# Substitutions in a minibinder against a type A chloramphenicol O-acetyltransferase

A site that mixes aromatic and aliphatic side chains with charges and exposed backbone poses a chemical problem: a binder must cover the nonpolar surface without leaving buried polar groups unpaired. The target here, a type A chloramphenicol O-acetyltransferase from Victivallales, presents such a site. All structures and binding effects described below come from computational prediction, not from laboratory measurement.

Target sequence: MKKAEFLPFDPGNWPRRSHFEHYRKSGCSFNLTAKVNIRSFLDTCRRTGVRSYPALAVLVTQTVNRIPEFRTAVDADGRPGYWEYVSPSLPVFHEEDHTFSCFCTPYDPDARNFYDALTADLERRSRERGILLGEFPPNLVHLSCLPWFPTTAFSLELQDAGCLAPVITWGRYESADGRTLLPVSLRLNHAAADGWHASLFLRLLEESAANFNILS

Starting binder sequence: GDDDDDDDFEEFMMQQTIAIILVKYMVQLEQLFKIAEKHDLQGLFTDEEDKLFKKLAKIKKQIKENNGDINIEELKEFVELVNKLWEIIQEKMN

Predicted structure:
Amino acid sequence: MKKAEFLPFDPGNWPRRSHFEHYRKSGCSFNLTAKVNIRSFLDTCRRTGVRSYPALAVLVTQTVNRIPEFRTAVDADGRPGYWEYVSPSLPVFHEEDHTFSCFCTPYDPDARNFYDALTADLERRSRERGILLGEFPPNLVHLSCLPWFPTTAFSLELQDAGCLAPVITWGRYESADGRTLLPVSLRLNHAAADGWHASLFLRLLEESAANFNILS
Amino acid sequence: GDDDDDDDFEEFMMQQTIAIILVKYMVQLEQLFKIAEKHDLQGLFTDEEDKLFKKLAKIKKQIKENNGDINIEELKEFVELVNKLWEIIQEKMN
């Protein structure tokens, strides 16, 4: 897989330009949390022996890679645009000392290859220490999984003036009323995306989970 | 069960979130340093801007040496300083 290209916005065809310029200096980010039905996805994982955590990371990353606004950045020449694709930054928990590390698995458009790479990295990185394990490219989405908690709500009062990459968190799913609901939280820089894009992401993620078939 | 798991849930959530945000802003800072080097922007810095740049270089080094051991107040300060550097770089690039 070659390095992702950076695709500058065309100033004459960039509908959110005034939004970007307005919010860029304020550092305004927003959080949106919703529940996503993943019953069919989990049934498929159990039937096929696929681990749900790396499979969710695949689905989330694939969904981000369908929405240019979630890949918004500024290149080395100061031009706003978006990455052709992004790769996930993921935490790994070290049970013996209760610390976290983060690593990046390069994105692969082949879902099976991507799942296998994520799974291998999770295994390898669990045995390493340090906050930043390996190399991190500039084209990232930041993923978090809190499977011990029924909530993904976490609020830091931060301004995100220049850091445009999203943080996407999912928590512990719970079954109720014949559904299995996964809490998913998005922290988005308002210069890059708004509530419409957040809603689109959640809808596409739920559709991808309902149609999940990694082994084909 | 393990009695500490329930009492520490909020701390685990906070610690993981701190780690995620720390990584996000460490990567951002590396990109800002690359931009500043590529365009030789340090020659355009005021004394105050140069002090900020050098302070962030020291903080980045300390974070890596301390294995990311940072509390929420330190993280908020780090993020604020990275955002200030970002604003400076955008203005020098215009």

The 94-residue binder lays its first helix across the target's strands and loops, with its third helix alongside. It serves as the first lead, and each round modifies the current lead. Residues belong to the binder unless identified as the target's.

## Round 1: I21Y + W86Y

Following I21Y + W86Y, the target is predicted to be bound better than by the starting design. In helix 1, Y21 keeps the isoleucine's contact with target L158 and also reaches target R187. In helix 3, Y86 still lies against target A161 and G162, but forms a hydrogen bond with target R24, which the tryptophan only touched. A ring ending in a hydroxyl plausibly suits these partly polar surroundings, although the two contributions cannot be separated. Both substitutions enter the current lead.

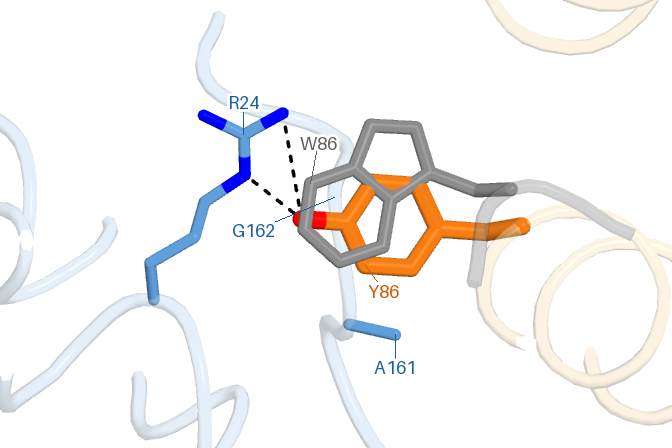
W86Y beside target R24, A161 and G162, with the old side chain in gray, the new one in orange and target residues in blue. In every panel, a dashed line is a polar contact in that particular model; some don't hold up in repeat predictions, and the text doesn't count them.

## Round 2: F12G + V79A

For the F12G + V79A variant, the modelled interface binds worse. Glycine gives up the contact between F12 and target F93, while A79 in helix 3 only grazes target L158, against which the valine rested. Lost nonpolar contact may contribute, as may glycine's tendency to destabilize a helix. The current lead stays.

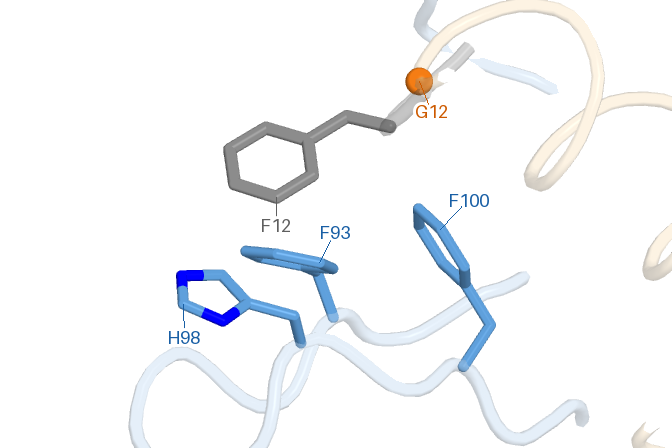
F12G with target F93, H98 and F100.

## Round 3: I35Y + K38V + Y86M + Q90D

With I35Y + K38V + Y86M + Q90D, predicted binding drops. Y35 extends from target A76 to D77 and G78, but V38 cannot keep the lysine's salt bridge to target D77. In helix 3, M86 and D90 both lose their predecessors' hydrogen bonds to target R24. These polar losses probably outweigh the tyrosine's wider reach, and the set is discarded.

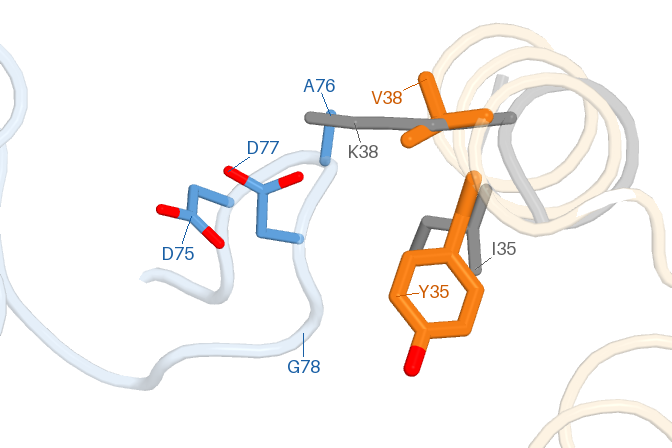
I35Y and K38V with target D75, A76, D77 and G78.

## Round 4: F9D + A19I + I20T + D69N

Against the current lead, F9D + A19I + I20T + D69N likely wins on predicted binding. Where A19 hardly reached the target, the larger I19 settles against target F100 and I131. The loop residue N69 forms a hydrogen bond to the backbone of target H98 and touches target T99, whereas the aspartate had no lasting partner. T20 exchanges contact with target S144 for light contacts in that neighbourhood, and D9 retains target F149 but loses W148. Nearby, N66 gains a backbone hydrogen bond with target I131.

Better nonpolar filling and new backbone pairing are plausible causes, though no substitution is tested alone. All four are carried forward.

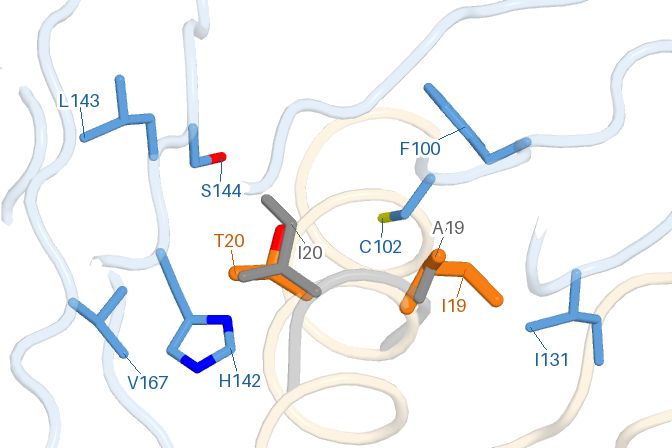
I20T and A19I with target F100, C102, I131, H142, S144 and V167.

## Round 5: M14V + Y21D + I35T + V79A

M14V + Y21D + I35T + V79A neither helps nor hurts computed binding. D21 trades the tyrosine's contacts, which now span target L156, L158, V167 and R187, for a salt bridge to that arginine, so charge pairing may compensate for lost surface. V14 and A79 still reach target F154 and L158, respectively, while T35 loosens against target A76. The tie suggests that V79A alone need not explain round 2. The current lead is kept.

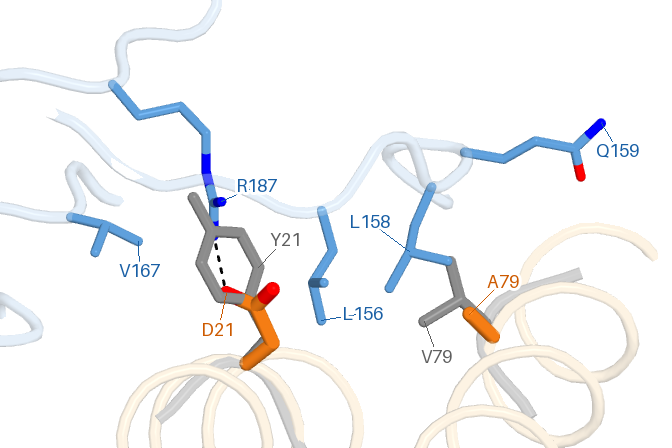
Y21D and V79A with target L156, L158, Q159, V167 and R187.

## Round 6: Q28N + N66I

Predicted affinity after Q28N + N66I stands level with that of the current lead. The shorter N28 still touches target C163 but loses the hydrogen bond to the backbone of target G162. I66 stays against target I131 without the backbone pairing. Neither bond appears essential, and neither substitution is kept.

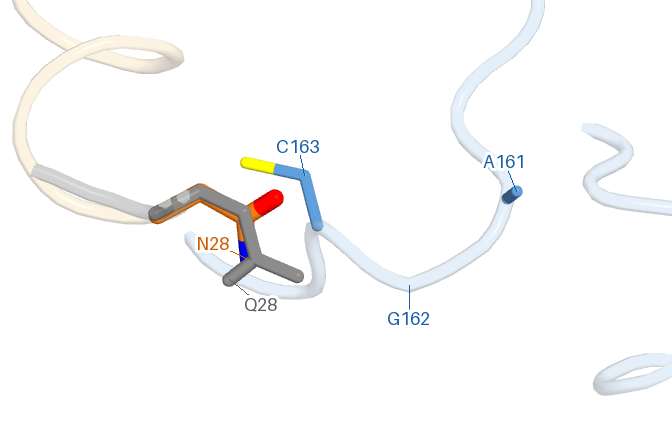
Q28N with target A161, G162 and C163.

## Round 7: N67K + I88V

Following N67K + I88V, the target is expected to be bound as well as by the current lead, which remains in place. The loop residue N67 rested against target R129, whereas K67 only brushes it and target T99 and G130. Position 88 in helix 3 has no persistent target contact with either side chain. Both positions seem peripheral.

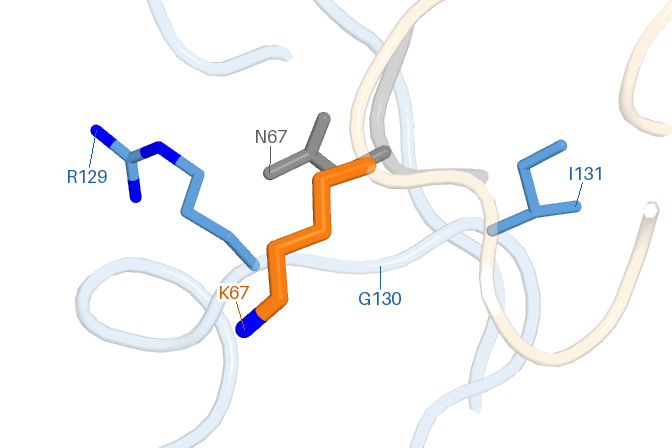
N67K with target R129, G130 and I131.

## Round 8: Q16I + V23I + Y25A + Y86E

For the Q16I + V23I + Y25A + Y86E variant, the interface is predicted to bind worse. I16 cannot reproduce the glutamine's hydrogen bonds to target S144 and the backbone of target C145. A25 loses the tyrosine's bonds to target D160 and the backbone of target Q159. I23 adds target H142 to its contacts, and E86 replaces the hydrogen bond to target R24 with a salt bridge, but these gains apparently do not offset the losses. The set is dropped.

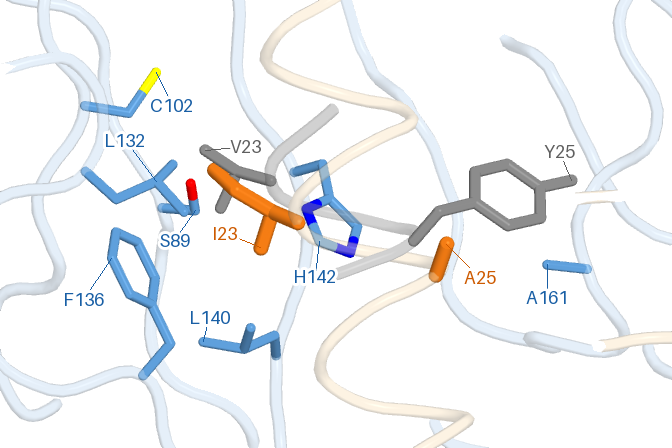
V23I and Y25A with target C102, L132, F136, H142 and A161.

## Round 9: F12A + Q15H + M26I + Q31F

With F12A + Q15H + M26I + Q31F, modelled binding holds steady, leaving the current lead unchanged. A12 loses target F93 and keeps only faint contact with target F100. H15 and I26 preserve contacts with target F100 and L132, respectively, while F31 moves from target P138 to D75 and A76. The ring at position 12 thus seems dispensable, unless the other changes compensate. Alanine favors helices far more than glycine does, which may explain the contrast with round 2.

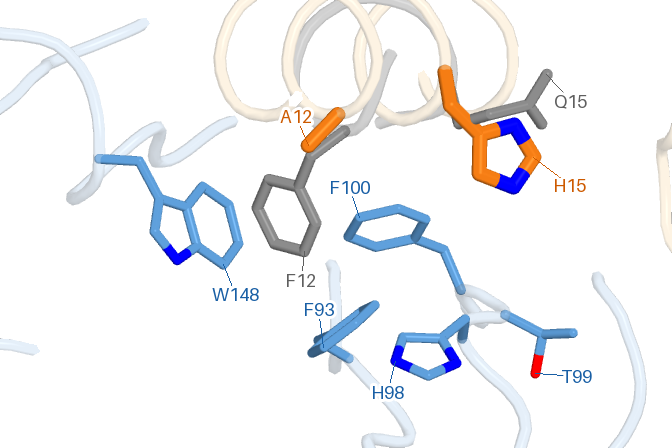
F12A and Q15H with target F93, H98, T99 and F100.

## Round 10: Q16S + I35V

Against the current lead, Q16S + I35V likely ties on predicted binding and is not adopted. S16 loses contact with target P91 and L146 yet preserves the hydrogen bonds to target S144 and C145, and T20 gains a bond to target S144. V35 still meets target A76. Polarity may therefore matter more than length at position 16.

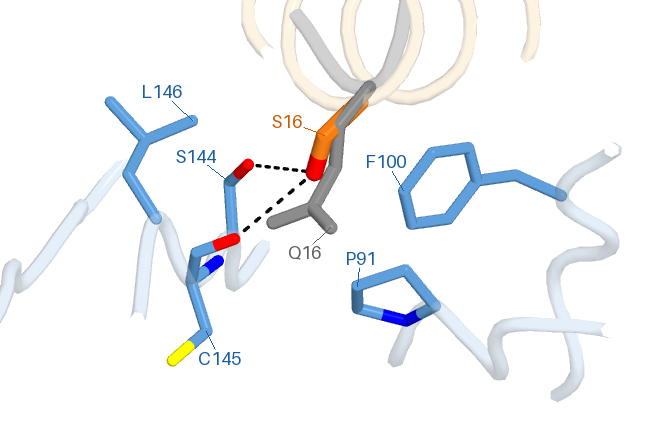
Q16S with target P91, F100, S144, C145 and L146.

## Round 11: D9L + Q16F + Y25N + V79I

D9L + Q16F + Y25N + V79I hurts computed binding, so the current lead stays. F16 reaches target F93 and W148 but forfeits the hydrogen bonds to target S144 and C145. N25, although polar, seems too short to maintain the tyrosine's bonds to target Q159 and D160. L9 keeps target F149, and I79 extends from target L158 to Q159 and D160. As in round 8, positions 16 and 25 lose their hydrogen bonds together, so their individual importance is unresolved.

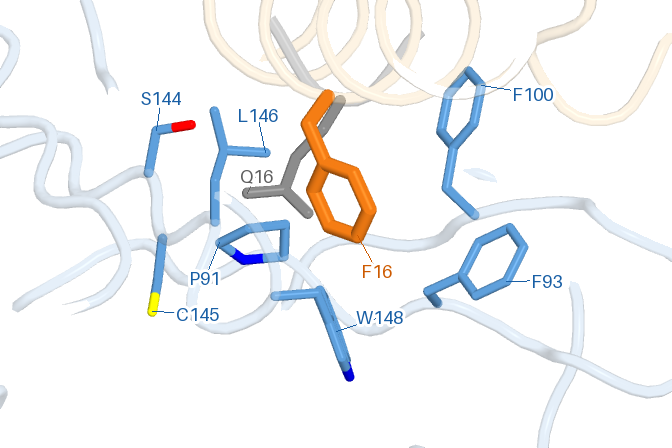
Q16F with target P91, F93, S144, C145, L146 and W148.

## Round 12: Y21H + L75R

Predicted affinity after Y21H + L75R stands below that of the current lead, and the pair is discarded. H21 retains only target V167 among the tyrosine's partners, with no salt bridge in exchange. In helix 3, R75 loses the leucine's light contact with target L156 and L158. Hydrogen bonds from K24 to target A165 and from Y25 to target D160 also disappear. Either substitution could be responsible, perhaps by disturbing the cover over the target's leucines.

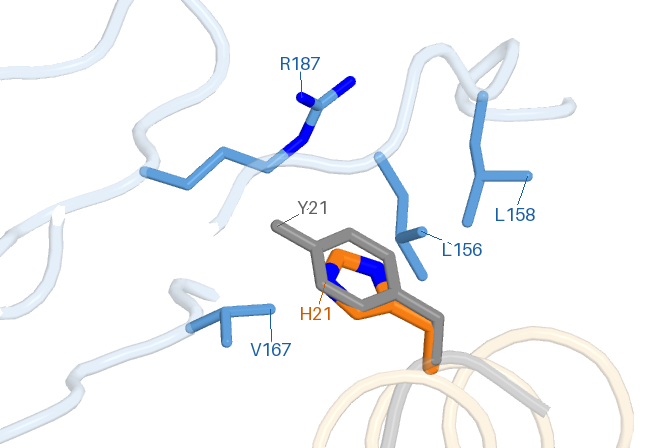
Y21H with target L156, L158, V167 and R187.

## Round 13: Q15R + I63E

Following Q15R + I63E, the target is predicted to be bound as well as by the current lead. R15 exchanges contact with target F100 for a hydrogen bond to the backbone of target H98, while N69 loses its own bond to that residue. In helix 2, E63 only skims target I131, which the isoleucine leaned against. Gains and losses may cancel, and neither substitution is retained.

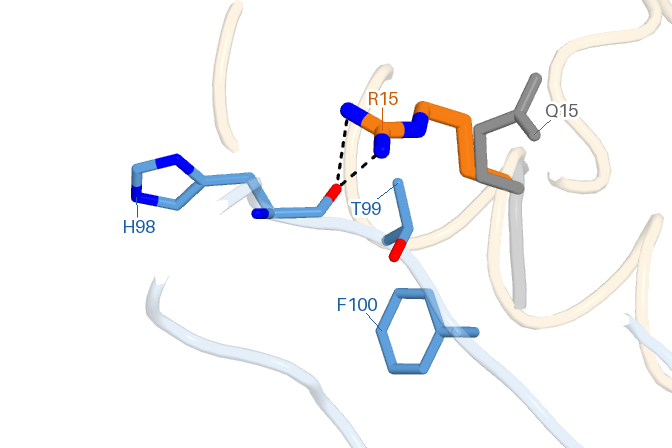
Q15R with target H98, T99 and F100.

## Round 14: Y21L + Q28S

For the Y21L + Q28S variant, the modelled interface binds no differently, and the current lead stands. L21 makes only glancing contact with the tyrosine's partners. S28 keeps target C163 but loses the bond to target G162, echoing round 6. The contacts do not explain why the looser fit at position 21 carries no apparent cost.

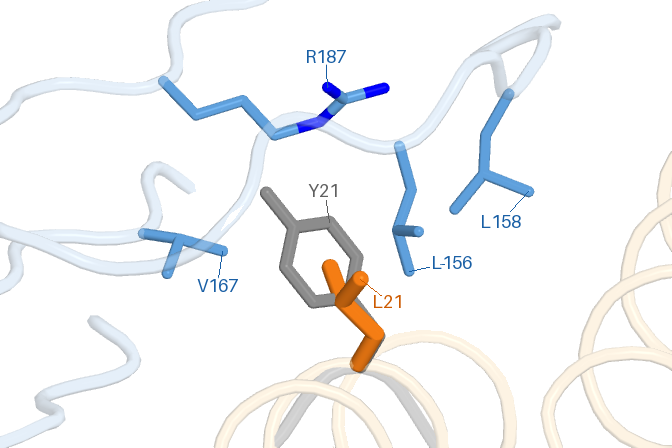
Y21L with target L156, L158, V167 and R187.

## Round 15: Y21F + G68D

With Y21F + G68D, predicted binding holds steady, and neither is adopted. F21 preserves the contacts with target L156, L158, V167 and R187, suggesting that the tyrosine's hydroxyl is unnecessary. The loop residue D68, like the glycine, lies only marginally against target I131.

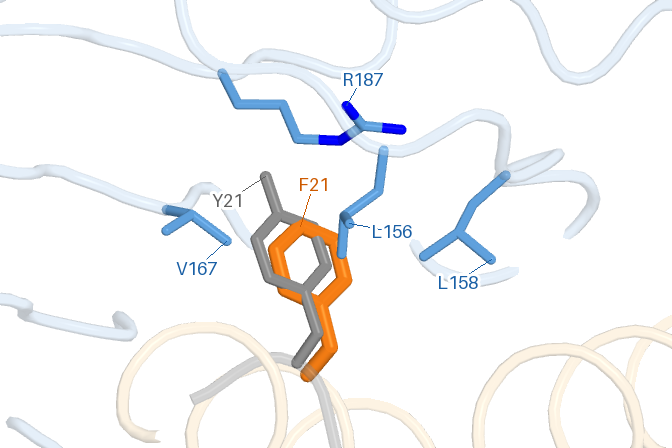
Y21F with target L156, L158, V167 and R187.

## The design with F9D + A19I + I20T + I21Y + D69N + W86Y

The best design overall combines rounds 1 and 4. It is predicted to bind better than the starting design, and its interface is modelled with confidence.

Final binder sequence: GDDDDDDDDEEFMMQQTIITYLVKYMVQLEQLFKIAEKHDLQGLFTDEEDKLFKKLAKIKKQIKENNGNINIEELKEFVELVNKLYEIIQEKMN

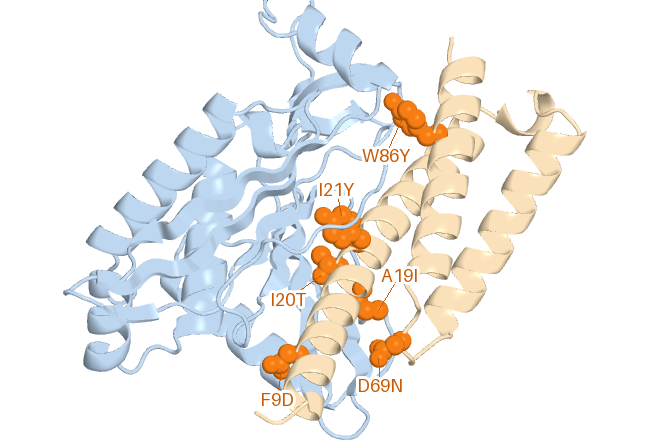
The final complex, with the target in pale blue, the binder in pale orange and side chains that differ from the start as orange spheres.

The predictions favor a first helix that combines nonpolar cover with well-placed polar groups. M13 covers target L146, F149 and F154, I19 meets target F100 and I131, and V23 and V27 flank target F136. K24 and K38 pair with target D160 and D77. Of these, M13, K24 and V27 are never varied, so their roles rest on modelled contacts alone.

The favored designs keep a hydrogen-bonding side chain at position 16, glutamine or serine, and tyrosine at 25. They also have tyrosine at 86 and glutamine at 90, facing target R24. Position 21 accepts tyrosine, phenylalanine, leucine or aspartate in the combinations tried, while positions 15, 28, 35 and the loop from 66 to 68 appear tolerant.

With the caveat that every round changes several residues, the predictions argue against a nonpolar residue at 16 together with a shortened side chain at 25, against removing the partners of target D77 and R24 together, and against the pairs F12G + V79A and Y21H + L75R.